Fitting an antibody to a charged helical surface

How does an antibody grip a surface where charged and oily side chains lie side by side? On the helices of this site, lysines, arginines and acidic residues surround a scattering of hydrophobic groups. A binder has to cover those groups without stranding a charge away from water or colliding with the helices.

The target is a bacterial four-helix bundle protein: MSEVERLLVKSFDFSVRITELIKYLERENKSFPLSGRLLECAAGIGVCMKQAASAGSMSFETNQKALSYASEAEYLLELMEKTEYLTEKQSRPILGDCRGLMSAIAALNIKQKGKD

The starting design is an antibody Fv: VH: DVQLQESGPSLVKPSQTLSLTCSVTGDSITNHAWSWIRKFPGNRLEYMGYVNYFGFTKYNPSLKSRISITRDTSKNQYYLDLNSVTTEDTATYYCANNNGTYWGQGTLVTVSA VL: DIVLTQSPATLSVTPGNSVSLSCRASQSVSFLLHWYQQKSHESPRLLIKAAYVRESGIPSRFSGSGSGTDFTLSINSVETEDFGMYFCQQSFRTPYTFGGGTKLEIK

Numbering runs sequentially along each chain, without an antibody numbering scheme. None of these binders has been made or assayed, so every structure and binding effect is a prediction. Each candidate is built from and compared with the reference, the highest-ranked design up to that point.

Q: What does heavy-chain p.Asn52Asp do to the starting design?

A: This CDR-H2 asparagine grazes the target's Glu20. The candidate ranks lower and is set aside. It yields no reliable model of the complex, so its contacts are unknown. The site may prefer a neutral amide, and an acid beside the glutamate could add repulsion.

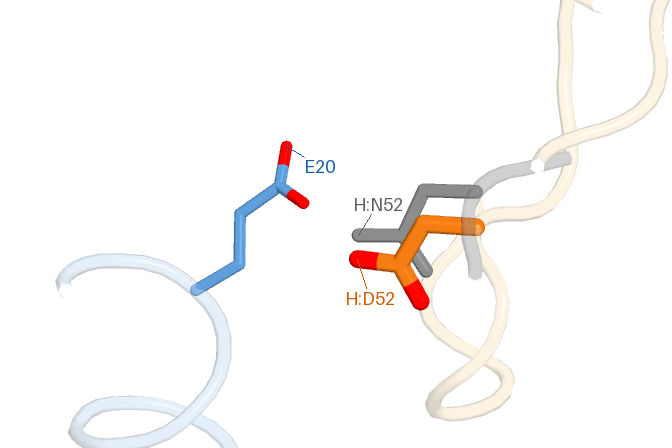
Heavy-chain p.Asn52Asp beside target Glu20, with the old side chain gray, the new one orange and the target's residues blue. In every panel, a dashed line is a polar contact in that particular model; the text goes by what most predictions agree on, which may be fewer bonds.

Q: How does heavy-chain p.Asn99Lys fare?

A: Asn99, in CDR-H3, has no lasting contact with the target. Predicted binding is improved, and this candidate becomes the reference. The lysine just reaches the target's Asp13. Its length and positive charge probably suit that acid, although the contact is faint.

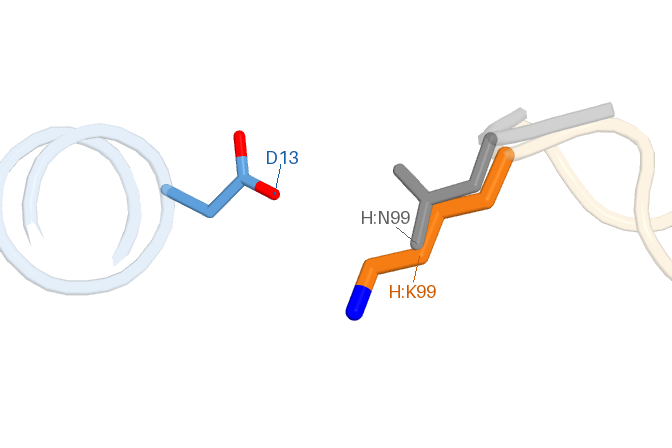
Heavy-chain p.Asn99Lys with target Asp13.

Q: What follows from light-chain p.Phe31Leu/p.Arg54Gly?

A: Phe31 in CDR-L1 lies against the target's Val9 and Phe12, while Arg54 in CDR-L2 brushes target Arg6. The candidate is predicted to bind far worse, and both substitutions are dropped. Its placement on the target is uncertain. Leucine may cover the hydrophobic patch less well than a ring, or glycine may loosen its loop; the two effects cannot be separated.

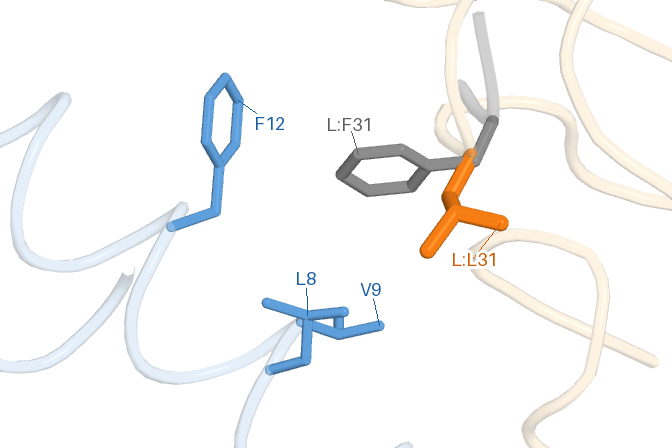
Light-chain p.Phe31Leu with target Leu8, Val9 and Phe12.

Q: What happens with heavy-chain p.Asn52Phe/p.Tyr53Val?

A: In CDR-H2, Asn52 is at the edge of target Glu20 and Tyr53 rests against target Arg17. This candidate ranks far lower, leaving the reference in place. No dependable binding geometry emerges. A bulky ring at 52 could crowd the glutamate, but the valine may also contribute.

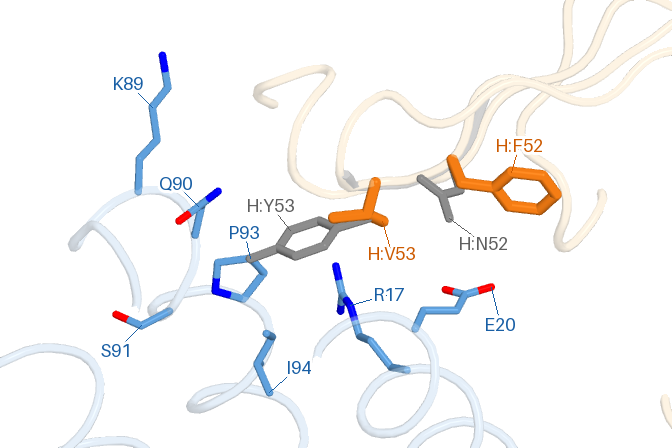
Heavy-chain p.Asn52Phe/p.Tyr53Val laid onto the earlier design's pose, near target Arg17, Glu20, Pro93 and Ile94.

Q: What is the effect of light-chain p.Leu32Arg?

A: This CDR-L1 leucine sits against the target's Phe12. Predicted binding is sharply reduced, and the leucine stays. The model cannot settle on a complex. The spot probably favors a compact hydrophobic side chain, whereas arginine is long and costly to remove from water.

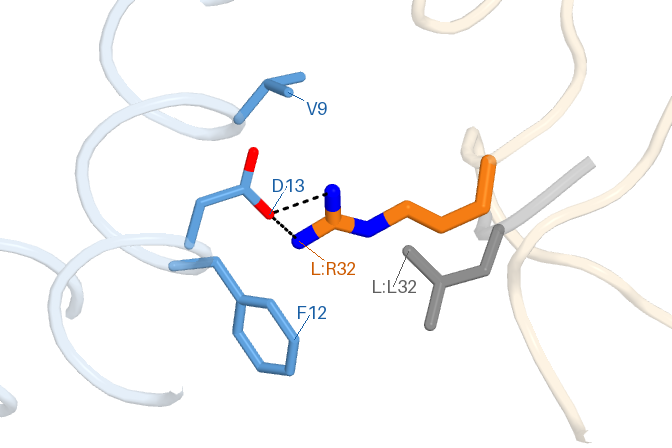
Light-chain p.Leu32Arg with target Val9, Phe12 and Asp13.

Q: Where does heavy-chain p.Phe56Gly/p.Lys99Arg lead?

A: Phe56 in CDR-H2 spans the target's Lys23, Tyr24 and Arg27, and Lys99 lightly meets target Asp13. The pair ranks much lower and is discarded, with no trustworthy pose to inspect. Arginine preserves the charge at 99, while glycine removes an entire ring. The lost ring is therefore the likelier cause, though neither substitution is tried alone.

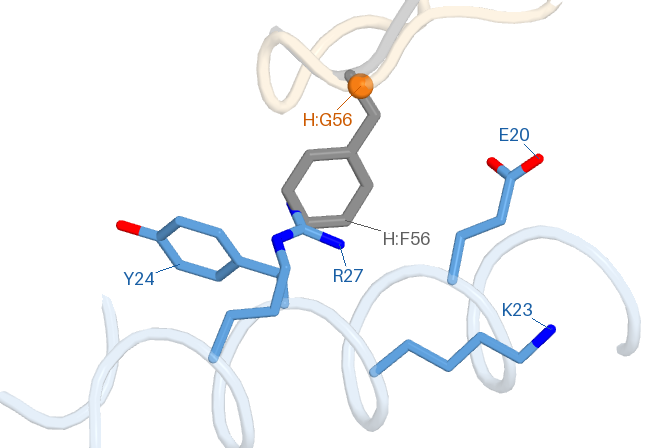
Heavy-chain p.Phe56Gly with target Glu20, Lys23, Tyr24 and Arg27.

Q: What about heavy-chain p.Phe54Trp?

A: Phe54, also in CDR-H2, nestles against the target's Glu20, Leu21 and Tyr24. Predicted binding is essentially unchanged, so the reference keeps phenylalanine. Tryptophan retains those partners and extends to target Leu86, Gln90 and Ile94. There seems to be room for a larger ring, but the wider contact brings no evident gain.

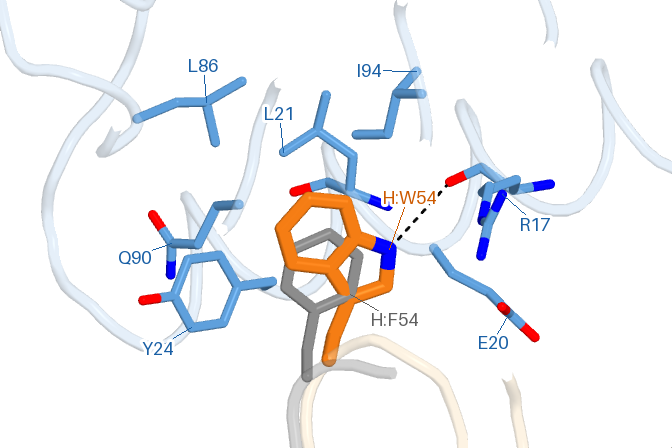
Heavy-chain p.Phe54Trp with target Glu20, Leu21, Tyr24, Leu86, Gln90 and Ile94.

Q: How does light-chain p.Ala50Val compare?

A: The methyl group of this CDR-L2 alanine meets the target's Val9. With valine, the design is predicted to bind much worse, and alanine is retained. No clear docking arrangement is found. Valine is a chemical match for a hydrophobic partner, so the likely trouble is space for its branched side chain.

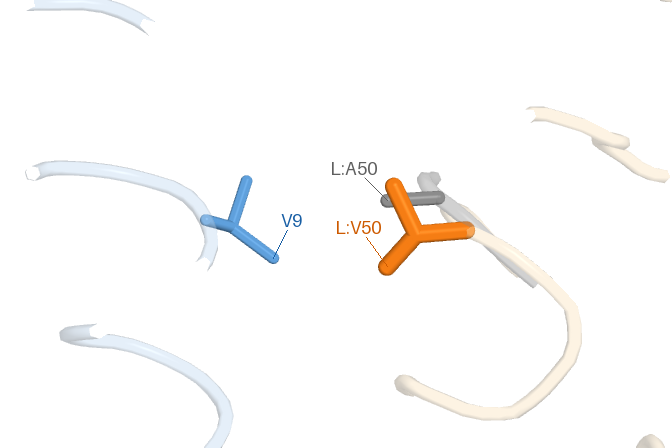
Light-chain p.Ala50Val with target Val9.

Q: What does heavy-chain p.Ser28Lys bring?

A: Ser28 in CDR-H1 makes glancing contact with the target's Lys89. The candidate ranks far lower and is not kept. Its bound structure is unresolved, but repulsion is a reasonable inference, since the new positive charge would lie near target Lys89 and Arg92.

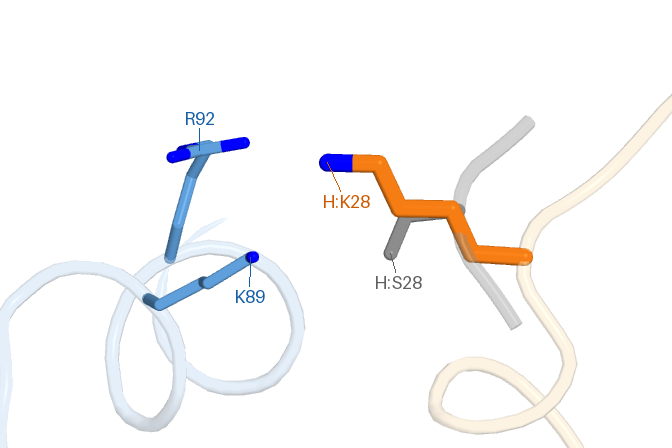
Heavy-chain p.Ser28Lys with target Lys89 and Arg92.

Q: And heavy-chain p.Ser28Asp/p.Asn31Phe?

A: Ser28 skims target Lys89, while Asn31, in the same loop, has a backbone hydrogen bond to target Arg17 and leans on target Pro93. The candidate ranks higher, and both substitutions enter the reference. Asp28 forms a salt bridge with the target's Lys89. Phe31 preserves the hydrogen bond and lies across the target's Arg92 and Pro93. Charge pairing and a ring against proline are both plausible gains, and neither can take sole credit.

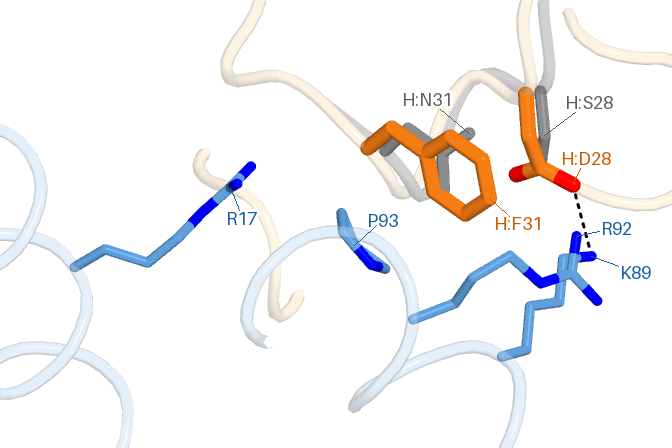
Heavy-chain p.Ser28Asp/p.Asn31Phe with target Arg17, Lys89, Arg92 and Pro93.

Q: What comes of heavy-chain p.Asp28Leu / light-chain p.Leu32Phe?

A: Asp28 holds the salt bridge to target Lys89, and Leu32 adjoins target Phe12. Predicted binding is greatly reduced, so the reference stands. Leu28 only grazes the target's Lys89 and Arg92, while Phe32 still contacts target Phe12. The missing salt bridge is the visible loss and a likely cause, though the larger ring may also fit less well.

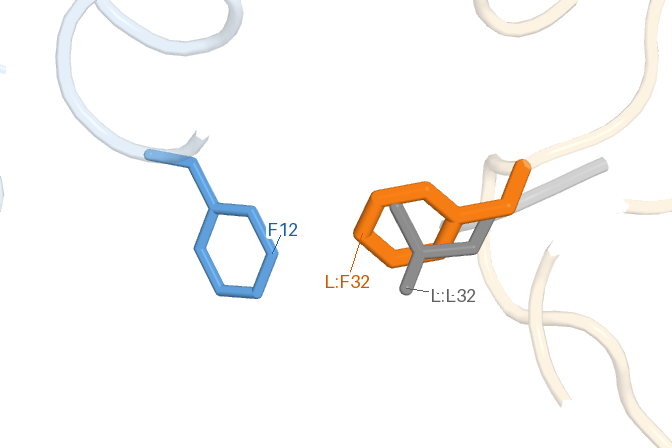
Light-chain p.Leu32Phe with target Phe12.

Q: How does the design respond to heavy-chain p.Tyr53Ser?

A: The tyrosine lies along the target's Arg17. The candidate is predicted to bind better and takes over as the reference. Serine scarcely reaches that arginine, but heavy-chain Asn52 now sits firmly against target Glu20, and heavy-chain Phe56 picks up contact with target Lys23. Removing bulk may let the loop settle closer. The earlier loss with valine here could then stem from the accompanying Phe52, or from valine's branching.

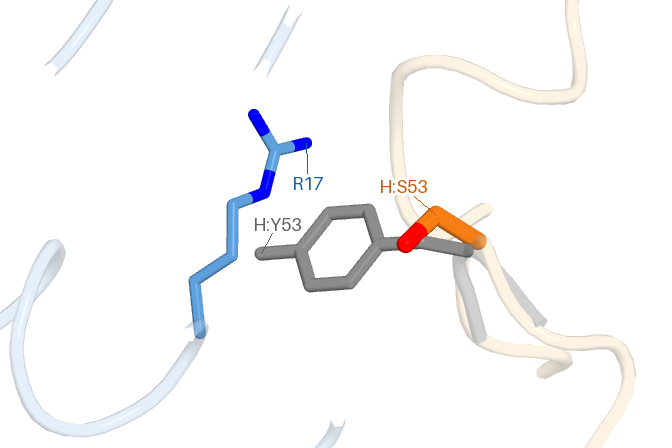
Heavy-chain p.Tyr53Ser with target Arg17.

Q: What results from light-chain p.Tyr52Trp/p.Val53Trp?

A: In CDR-L2, Tyr52 contacts the target's Glu5 and Val53 contacts its Arg6. Predicted binding is improved, and both tryptophans are carried forward. Trp52 covers target Glu5 and Arg6, and Trp53 stretches over target Arg6, Val9 and Lys10. Broad rings probably suit this helix because they can lie on the hydrocarbon stems of charged residues while leaving the tips in water. Their separate contributions are unknown.

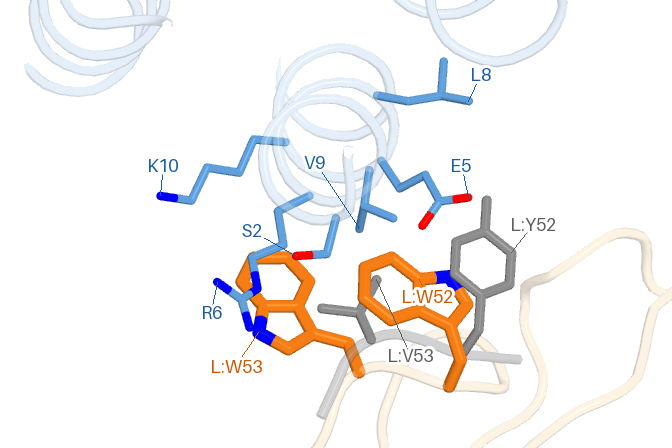
Light-chain p.Tyr52Trp/p.Val53Trp with target Glu5, Arg6, Val9 and Lys10.

Q: What does light-chain p.Ala50Leu do in this setting?

A: Ala50 still abuts the target's Val9. The candidate ranks far lower and is left behind, without a credible bound model. Leucine branches farther from the backbone than valine does, yet both fare badly, suggesting room for little more than a methyl group.

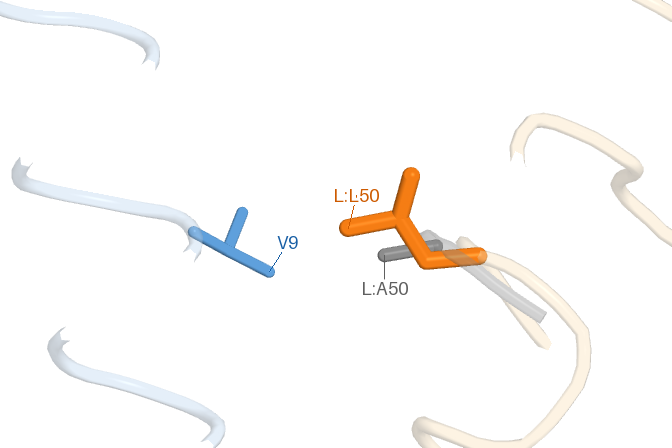
Light-chain p.Ala50Leu with target Val9.

Q: What is the outcome of heavy-chain p.Asn52Arg/p.Lys99Tyr?

A: Asn52 is set against target Glu20, and Lys99 by now forms a salt bridge with target Asp13. The design is predicted to bind far worse, and neither substitution is adopted. Its position on the target is ill-defined. Tyrosine cannot make that salt bridge, and arginine may be too large at 52 despite a charge that complements glutamate. Either could account for the loss.

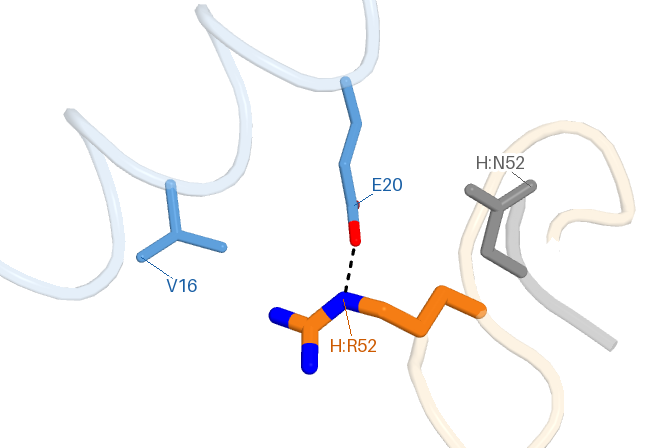
Heavy-chain p.Asn52Arg with target Val16 and Glu20.

The best design overall carries heavy-chain p.Ser28Asp/p.Asn31Phe/p.Tyr53Ser/p.Asn99Lys and light-chain p.Tyr52Trp/p.Val53Trp. It ranks far higher than the start, and its interface is modelled with confidence.

Its sequence is: VH: DVQLQESGPSLVKPSQTLSLTCSVTGDDITFHAWSWIRKFPGNRLEYMGYVNSFGFTKYNPSLKSRISITRDTSKNQYYLDLNSVTTEDTATYYCANNKGTYWGQGTLVTVSA VL: DIVLTQSPATLSVTPGNSVSLSCRASQSVSFLLHWYQQKSHESPRLLIKAAWWRESGIPSRFSGSGSGTDFTLSINSVETEDFGMYFCQQSFRTPYTFGGGTKLEIK

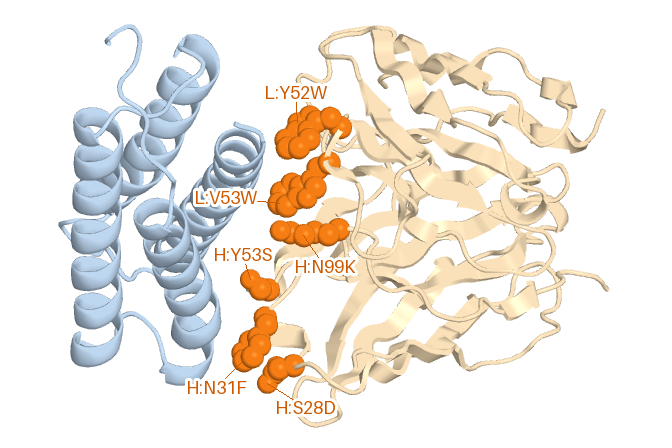
The whole final complex, with the target pale blue, the binder pale orange and the side chains that differ from the start as orange spheres.

Q: What does this target want from a binder?

A: The predictions favor opposite charges at two spots: heavy-chain Asp28 for target Lys89, and heavy-chain Lys99 for target Asp13. Aromatic rings carry much of the rest. On the heavy chain, Phe31 covers target Arg92 and Pro93 while its backbone bonds to target Arg17, Phe54 (or tryptophan) meets target Glu20, Leu21 and Tyr24, and Phe56 spans target Lys23, Tyr24 and Arg27. On the light chain, Phe31 and the aliphatic Leu32 cover the patch formed by target Val9 and Phe12, and Trp52 and Trp53 lie along the target helix from Glu5 to Lys10.

Among these large groups, the predictions favor small ones: light-chain Ala50, heavy-chain Ser53 and the neutral heavy-chain Asn52. They argue against enlarging light-chain 50, and against lysine at heavy-chain 28, aspartate at heavy-chain 52 or arginine at light-chain 32. On the weaker evidence of paired substitutions, they also discourage bulk at heavy-chain 52, giving up either salt bridge, and removing the rings at heavy-chain 56 or light-chain 31.